The target was the cyanophage baseplate Pam3 plug gp18 domain-containing protein.

Target sequence: MAYNITVPDDENSVQTVTLGGTTFRLGLKYKARTQRWYLSLYDNDDNPLLTEKKLVDGQSITGLWDIEGMFGEIFCERSYGTDIYPSRDTLGIDKPFNLVYYTAEEMSWILRL

Starting nanobody (VHH), numbered sequentially along the chain: AVQLQASGGGFVQPGGSLRLSCAASGFTINDYAMGWFRQAPGKEREFVSAISTNINLKYYADSVKGRFTISRDNSKNTVYLQMNSLRAEDTATYYCAAGRGPGPRREENYDYWGQGTQVTVSS

Modelled complex:
């Protein structure tokens, strides 16, 4: 089932998440210089799997990368508004932009080119 | 056979309210993103509102945010759109749709579409 990833109220955070039965370390960083949020993923030994991918509405963060054990994709999705990038205060549960993980089964039901 | 049946449209004065219903058969709506789109004559179909699969994340076009509320009742296999503070620009045929996966605001991600119900807001 789809999963709404918690976003801590910090400009720089790392959390442990279990996605598709595999545990990852998920980093979120807001860079004031660029005014953008970035996502990084690490395995349990803190080896980087994905580094500082910019969050953009409607784009898969992980879909261009073959991440072992993920078996799904993370999206940044806007529920309202017109911005294409989340700001410092608009990313998280109950906020305009959300991080959502979709399982491989959920992804397989959508026709994609 | 999969079917979506939209109802609840009608004629209403500005400032009034309507509640649209979309009853699904042939599938369980809690496994789908359920969306509302609308098309006025001579215009492209546009996104109105959607509700995600199992996490009930709700999506709204800016033009309706604060006035419209989407909800679903899994026991009745039905999605609702409560439309308040209606305006003349809300006049359109409203379509419900069902799809799976990401991007509930994007109409290309919807596989099943209802026939639509007419909403007319006029003084």
């Amino acid at each position: 089932m789809a999963y709404n990833i918690t976003v801590p109220d910090d400009e720089n955070s790392v959390q442990t998440v279990t996605l598709g039965g595999t545990t990852f370390r998920l980093g979120l960083k807001y860079k004031a210089r660029t005014q953008r949020w970035y996502l990084s993923l690490y395995d349990n030994d803190d080896n980087p799997l994905l580094t500082e991918k910019k969050l953009v509405d409607g784009q898969s963060i992980t879909g261009l990368w073959d991440i072992e054990g993920m078996f799904g994709e993370i999206f940044c999705e806007r529920s309202y508004g017109t911005d294409i990038y989340p700001s410092r205060d608009t990313l998280g549960i109950d906020k305009p932009f959300n991080l959502v993980y979709y399982t491989a089964e959920e992804m397989s039901w959508i026709l994609r080119l | 056979a999969v079917q979506l049946q939209a109802s609840g449209g009608g004629f209403v004065q500005p400032g009034g309210s309507l509640r649209l219903s979309c009853a699904a058969s042939g599938f369980t709506i809690n496994d789908y993103a359920m969306g509302w789109f609308r098309q006025a004559p001579g215009k492209e179909r546009e996104f109105v509102s959607a509700i995600s699969t199992n996490i009930n994340l709700k999506y709204y076009a800016d033009s309706v945010k604060g006035r419209f509320t989407i909800s679903r009742d899994n026991s009745k296999n039905t999605v609702y759109l409560q439309m308040n503070s209606l305006r003349a620009e809300d006049t359109a045929t409203y379509y419900c749709a069902a799809g799976r996966g990401p991007g509930p605001r994007r109409e290309e991600n919807y596989d099943y579409w209802g026939q639509g119900t007419q909403v007319t807001v006029s003084s």

All structures and binding effects described here were predicted computationally rather than measured.

## Design 1: P104N

Binder P104, in CDR3, only grazed target E77. Its replacement by asparagine was predicted to be strongly deleterious, and the nanobody could no longer be placed reliably on the target. So slight a contact did not explain the loss; the proline ring may instead have held the loop in shape.

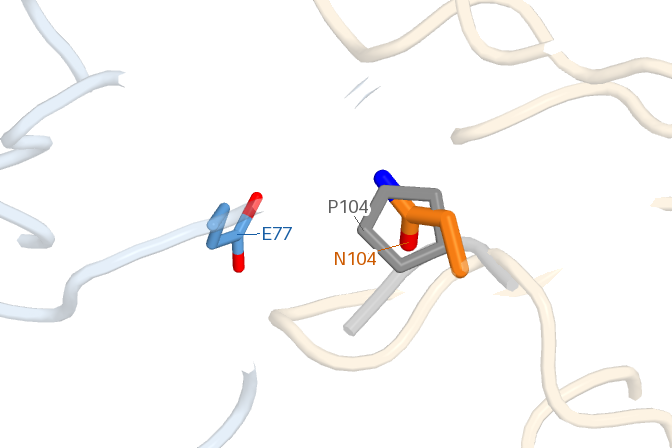
P104N beside target E77, with the old side chain in gray, the new one in orange and target residues in blue. Each close-up shows one of several predicted models, with close polar atoms joined by dashes; the text counts only contacts that most of the models share.

## Design 2: N54P+P102V

In the parent sequence, CDR2 residue N54 rested against target M1, and CDR3 residue P102 sat among target F75, Y102, M107 and I110. Predicted affinity decreased sharply, leaving no well-defined binding mode. Valine may have fitted the hydrophobic patch poorly, or proline may have distorted CDR2, but the two effects could not be separated.

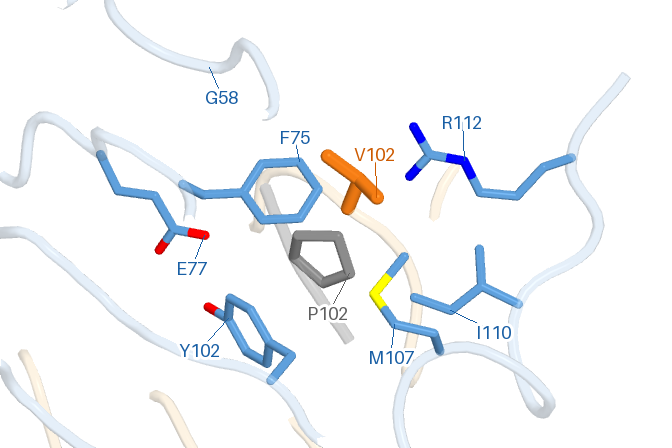
P102V overlaid on the parent pose, among target F75, Y102, M107 and I110.

## Design 3: N54S+P102V+R105Q

Binder N54 touched target M1, and binder P102 occupied the hydrophobic patch. R105, in CDR3, formed a salt bridge with target D57 and a hydrogen bond to the backbone of target R78, despite that residue's like charge. The design came out far behind in the prediction, with no dependable pose. Glutamine could not have preserved the salt bridge, although either accompanying replacement may also have contributed.

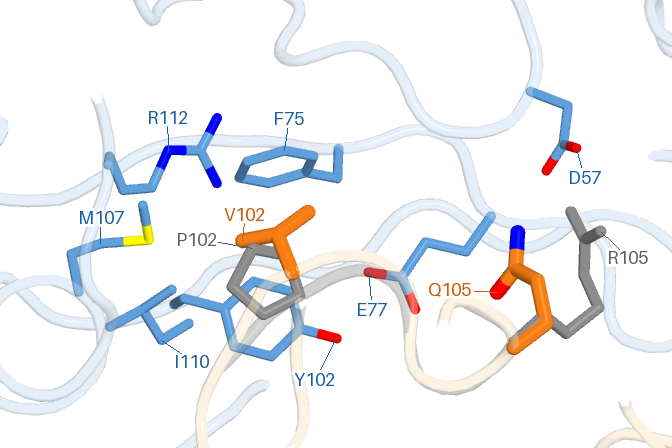
P102V and R105Q overlaid on the parent pose, with target D57, F75, E77 and Y102.

## Design 4: N54E

Binder N54, next to target M1, was here replaced alone. Glutamate was predicted to destabilize the complex severely, and the binding orientation became uncertain. A longer, charged side chain was probably hard to accommodate beside the target's N-terminus.

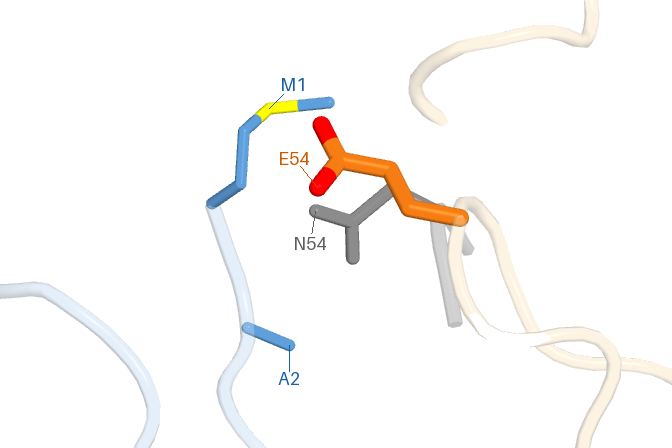
N54E overlaid on the parent pose, beside target M1 and A2.

## Design 5: Y59R+G103N

Both binder residues formed hydrogen bonds to E77 on a target strand, G103 in CDR3 doing so through its backbone. Y59, in CDR2, also lay against target R78 and S79. The pair was predicted to weaken binding greatly and gave no credible complex. Arginine may have been repelled by target R78, while asparagine may have restricted the loop backbone.

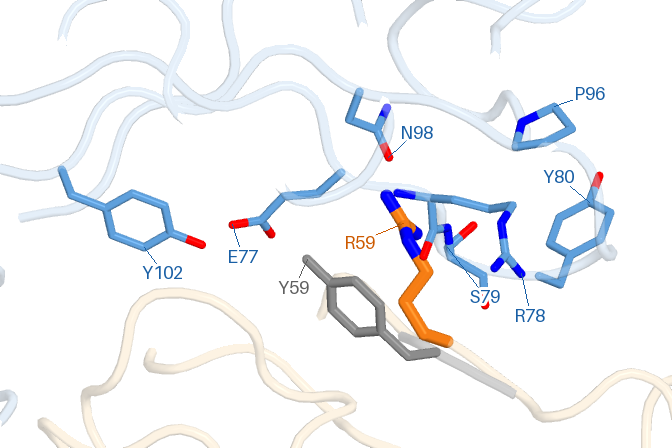
Y59R overlaid on the parent pose, near target E77, R78, S79 and Y80.

## Design 6: R100I

CDR3 residue R100 leaned on W109 in a target helix. Isoleucine was predicted to be beneficial, and this design became the parent sequence. I100 contacted target M107, while binder P102 lost its contact with target I110. In this pose, a compact nonpolar side chain probably suited the hydrophobic face of the helix better than an arginine with no salt-bridge partner.

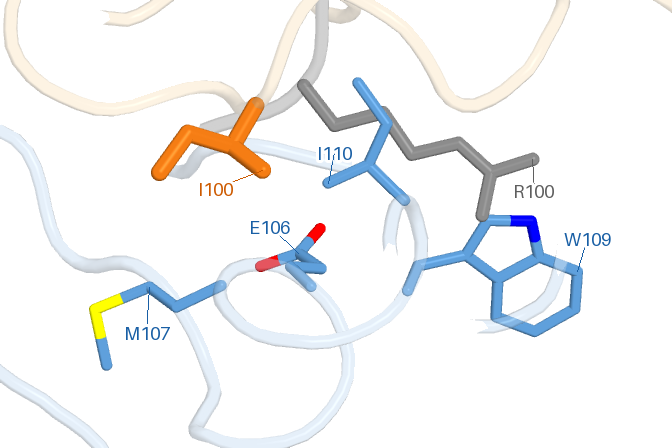
R100I with target E106, M107, W109 and I110.

## Design 7: Y59R

Binder Y59 lay along target E77, R78 and S79 and hydrogen-bonded to E77. On its own, arginine was predicted to be highly deleterious, and no reliable pose emerged. This suggested that Y59R could have sufficed for the loss in design 5. The site appeared to favor an aromatic ring bearing a hydroxyl over a positive charge near target R78.

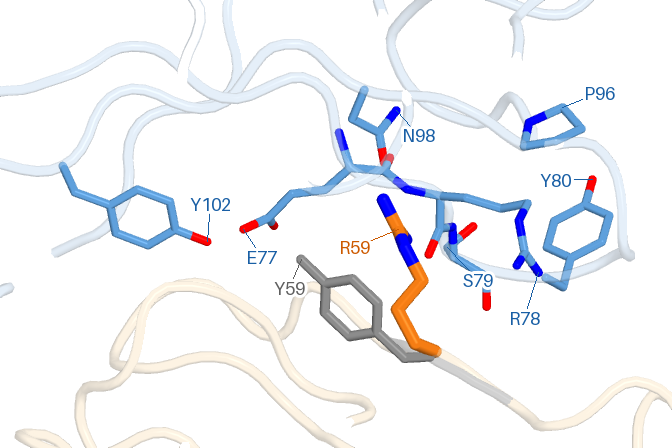
Y59R superimposed on the parent pose, with target E77, R78, S79 and N98.

## Design 8: T53R

CDR2 residue T53 made only marginal contact with target A2. With arginine there, predicted affinity decreased steeply and the nanobody's position was unresolved. The original contact offered little explanation, although there may have been too little room for a long, charged side chain.

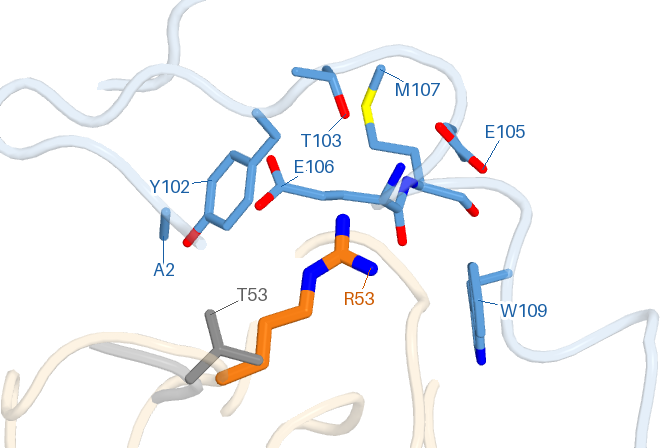
T53R overlaid on the parent pose, near target A2, Y102, E105 and E106.

## Design 9: N54Y+R105Y+Y112K

Binder N54 touched target M1 and A2 and hydrogen-bonded to the A2 backbone. In CDR3, R105 engaged target D57 and R78, and Y112 rested on target L113. Together, the replacements were predicted to destabilize the complex markedly, and no trustworthy contacts could be assigned. Loss of the salt bridge, crowding at the target's N-terminus and loss of hydrophobic packing were all plausible causes.

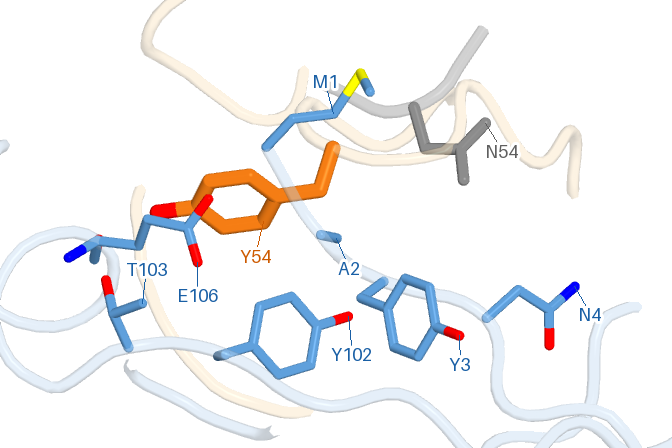
N54Y overlaid on the parent pose, with target M1, A2, Y3 and N4.

## Design 10: S52L+N109I

Neither S52 in CDR2 nor N109 in CDR3 had a persistent contact with the target. The design came out ahead in the prediction, and both replacements were carried forward. The pose shifted: L52 met target Y102, I109 brushed target I110, and binder I100 gained contact with target E106. Added nonpolar surface may have helped, but the gain could not be assigned to either replacement alone.

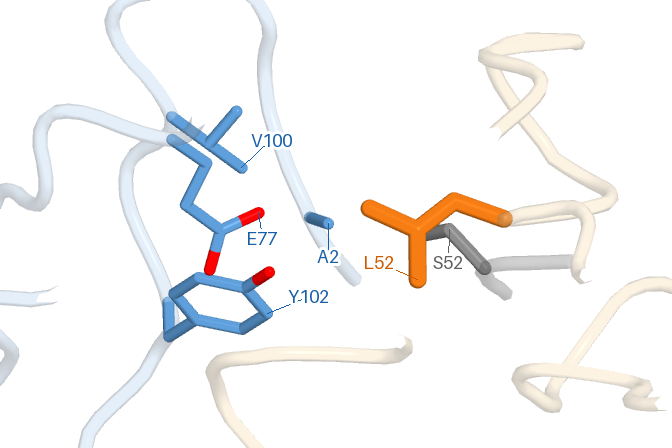
S52L with target A2, E77, V100 and Y102.

## Design 11: I100R

In the shifted pose, binder I100 lay against target E106 and W109. Returning to arginine was predicted to strengthen binding, and R100 entered the parent sequence. It retained contact with W109 and formed a salt bridge with target E105, while binder I109 settled against target I110. The contrast with design 6 suggested that arginine was useful here when the pose brought an acidic partner within reach.

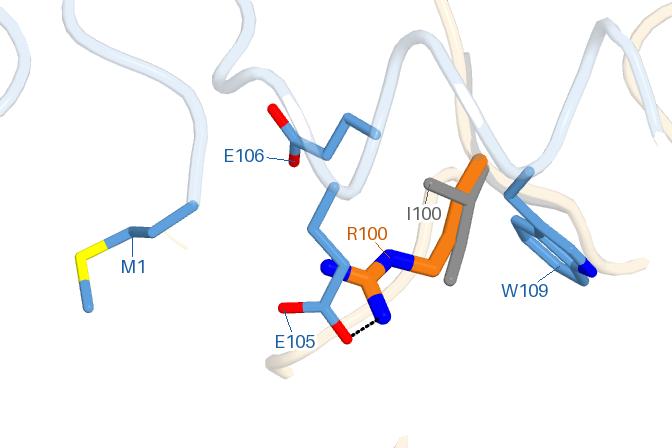
I100R with target M1, E105, E106 and W109.

## Design 12: P102L

Binder P102 was nestled among target F75, Y102, M107 and I110. Leucine was predicted to weaken binding severely and left no convincing pose. Hydrophobicity alone therefore seemed insufficient. Proline's compact shape or backbone constraint probably mattered, which was also consistent with both designs containing P102V.

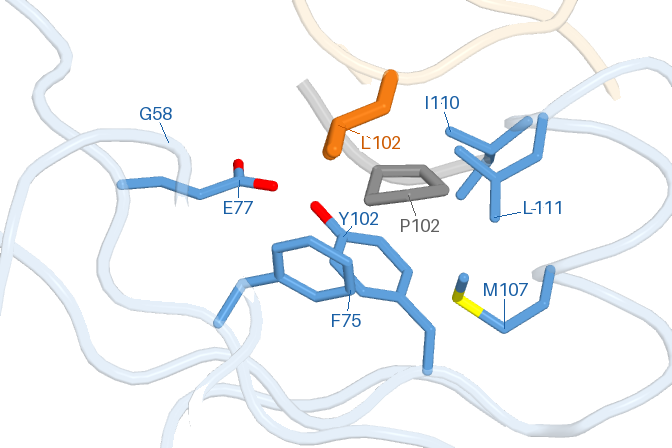
P102L among target F75, Y102, M107 and I110.

## Design 13: R100E

Binder R100 paired with target E105 and lay against target W109. Predicted affinity decreased when its charge was reversed. E100 made a backbone hydrogen bond to target R112, but the salt bridge disappeared, and binder P102 and I109 both lost contact with target I110. Framework residue D62 also moved from target T82 to G81. Repulsion from target E105 and E106 may have unsettled CDR3.

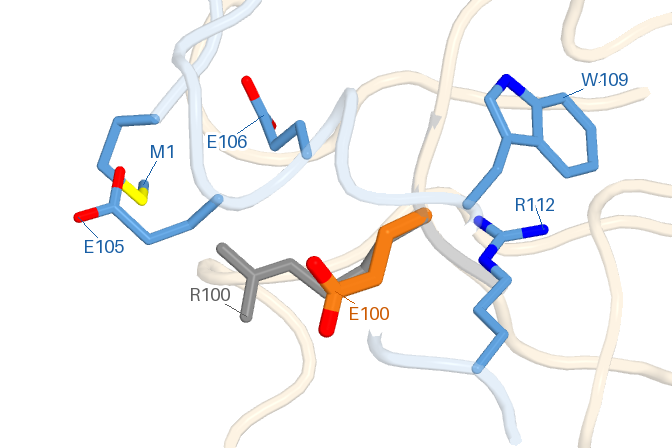
R100E with target E105, E106, W109 and R112.

## Design 14: G101W

CDR3 residue G101 lightly touched target Y102, E106 and I110. The tryptophan design came out far behind the parent sequence in the prediction. Although W101 packed against target E106, W109 and I110, packing was lost between binder R100 and target E105 and between binder I109 and target I110. The large ring probably made its contacts at its neighbors' expense.

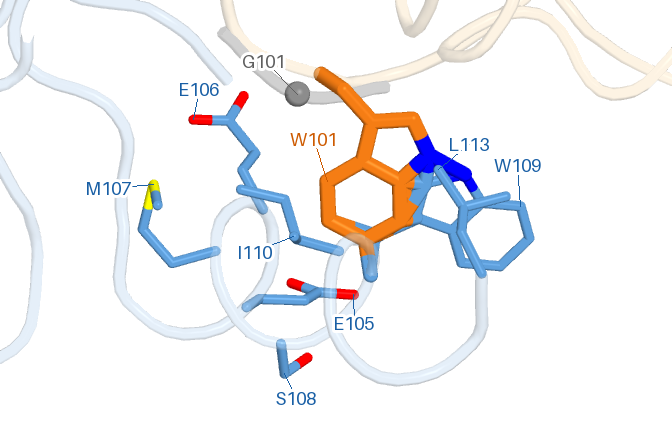
G101W with target E105, E106, W109 and I110.

## Design 15: G101Y

The same binder glycine, close to target Y102, E106 and I110, was replaced by tyrosine. This was predicted to be deleterious, though less so than tryptophan. Y101 contacted target I110, which binder I109 no longer packed against, while binder I55 gained contacts with target Y3 and N4. Both aromatic replacements suggested a need for glycine's small size or backbone freedom.

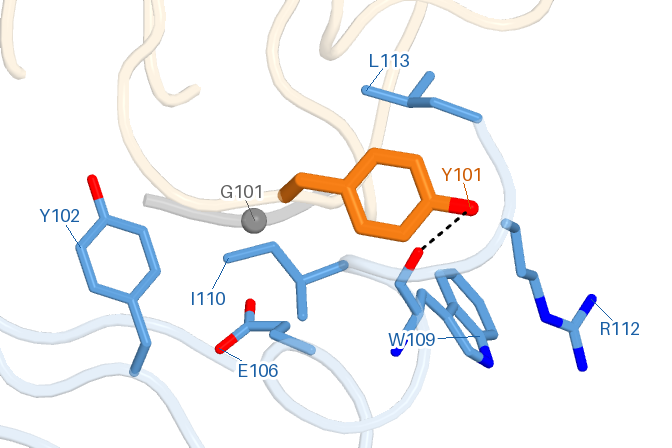
G101Y with target Y102, E106, W109 and I110.

## Design 16: R100F+G103F+D111R

In CDR3, R100 engaged target E105 and W109, and the G103 backbone bonded to target E77. Binder D111 formed a salt bridge with target R112 and both touched and hydrogen-bonded to W109. The combination was predicted to destabilize the complex. F100 contacted target E106 and W109, and R111 also lay on W109. F103 kept the backbone bond and packed against target G58, Q59, F75 and E77. The added packing may not have offset the lost salt bridges, although no single cause was isolated.

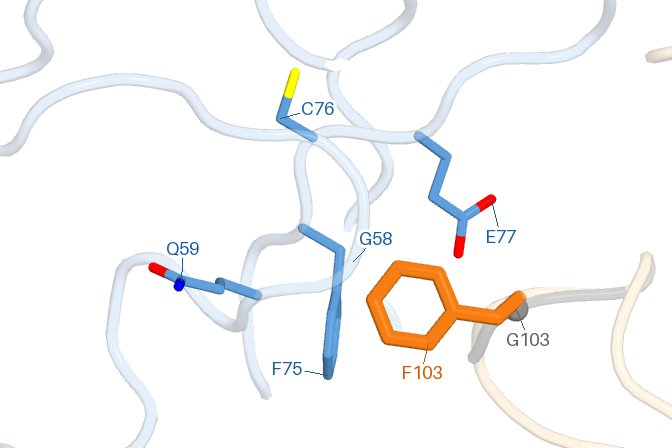
G103F with target G58, Q59, F75 and E77.

## Design 17: L52E+R100I+D111R

Binder L52 rested on target Y102. Binder R100 and D111 both touched target W109 and formed salt bridges with target E105 and R112, respectively. Predicted affinity increased, and all three replacements were kept. E52 contacted target A2, I100 lay against target E106 and W109, and R111 rested on W109 while hydrogen-bonding to its backbone. Binder I55 gained contacts with target Y3, N4 and V100, whereas binder Y59 lost its hydrogen bond to target E77. Closer seating of CDR2 and packing around W109 may have outweighed the lost polar interactions, but individual contributions remained unknown.

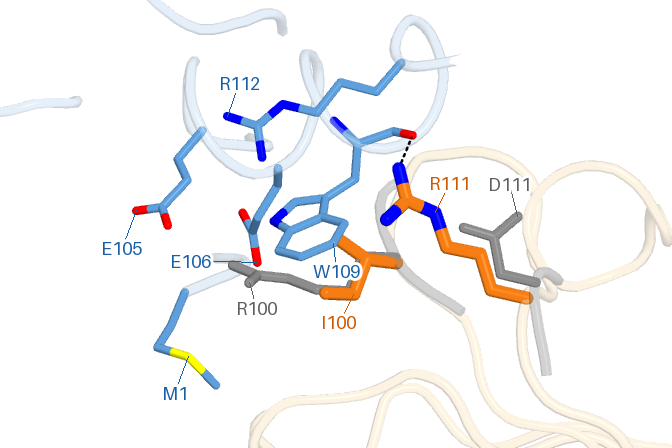
R100I and D111R with target E105, E106, W109 and R112.

## Final sequence and target preferences

Design 17 was the best of the series and came out far ahead of the starting nanobody in the prediction. It differed from that sequence by S52E+R100I+N109I+D111R.

Final sequence: AVQLQASGGGFVQPGGSLRLSCAASGFTINDYAMGWFRQAPGKEREFVSAIETNINLKYYADSVKGRFTISRDNSKNTVYLQMNSLRAEDTATYYCAAGIGPGPRREEIYRYWGQGTQVTVSS

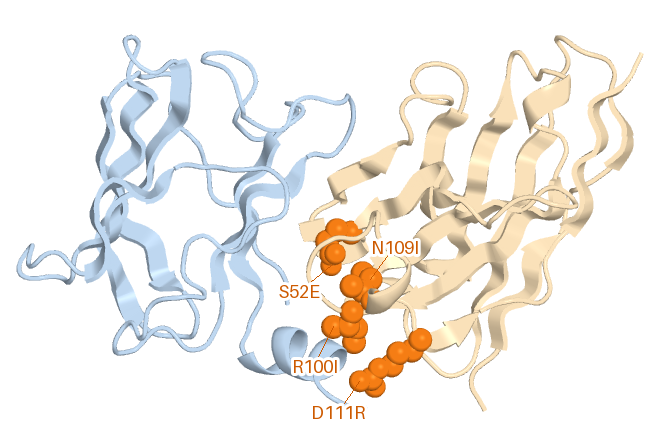
The final complex, with the target in pale blue, the binder in pale orange and side chains differing from the start as orange spheres.

The predictions favored a compact CDR3 core, with binder P102 in the patch formed by target F75, Y102, M107 and I110, supported by glycine at binder position 101 and proline at 104. The binder's G103 backbone bonded to target E77, and binder R105 paired with target D57, although neither position was varied alone. In CDR2, the preferred residues were small and polar at 53 and 54, near the target's N-terminus, and tyrosine at 59, along target E77 to S79. Nonpolar binder I55 and a backbone hydrogen bond between framework Y60 and target S79 extended this surface, though neither binder residue was varied.

Around target W109 and I110, the predictions allowed more variety. Binder position 100 favored isoleucine, or arginine when it could reach target E105, and the best combination joined I100 with binder E52, I109 and R111. The predictions argued against glutamate at binder positions 54 or 100, arginine at 53 or 59, large aromatic rings at 101, and the replacements tested for either proline. New contacts from a larger side chain were not in themselves enough to improve predicted binding.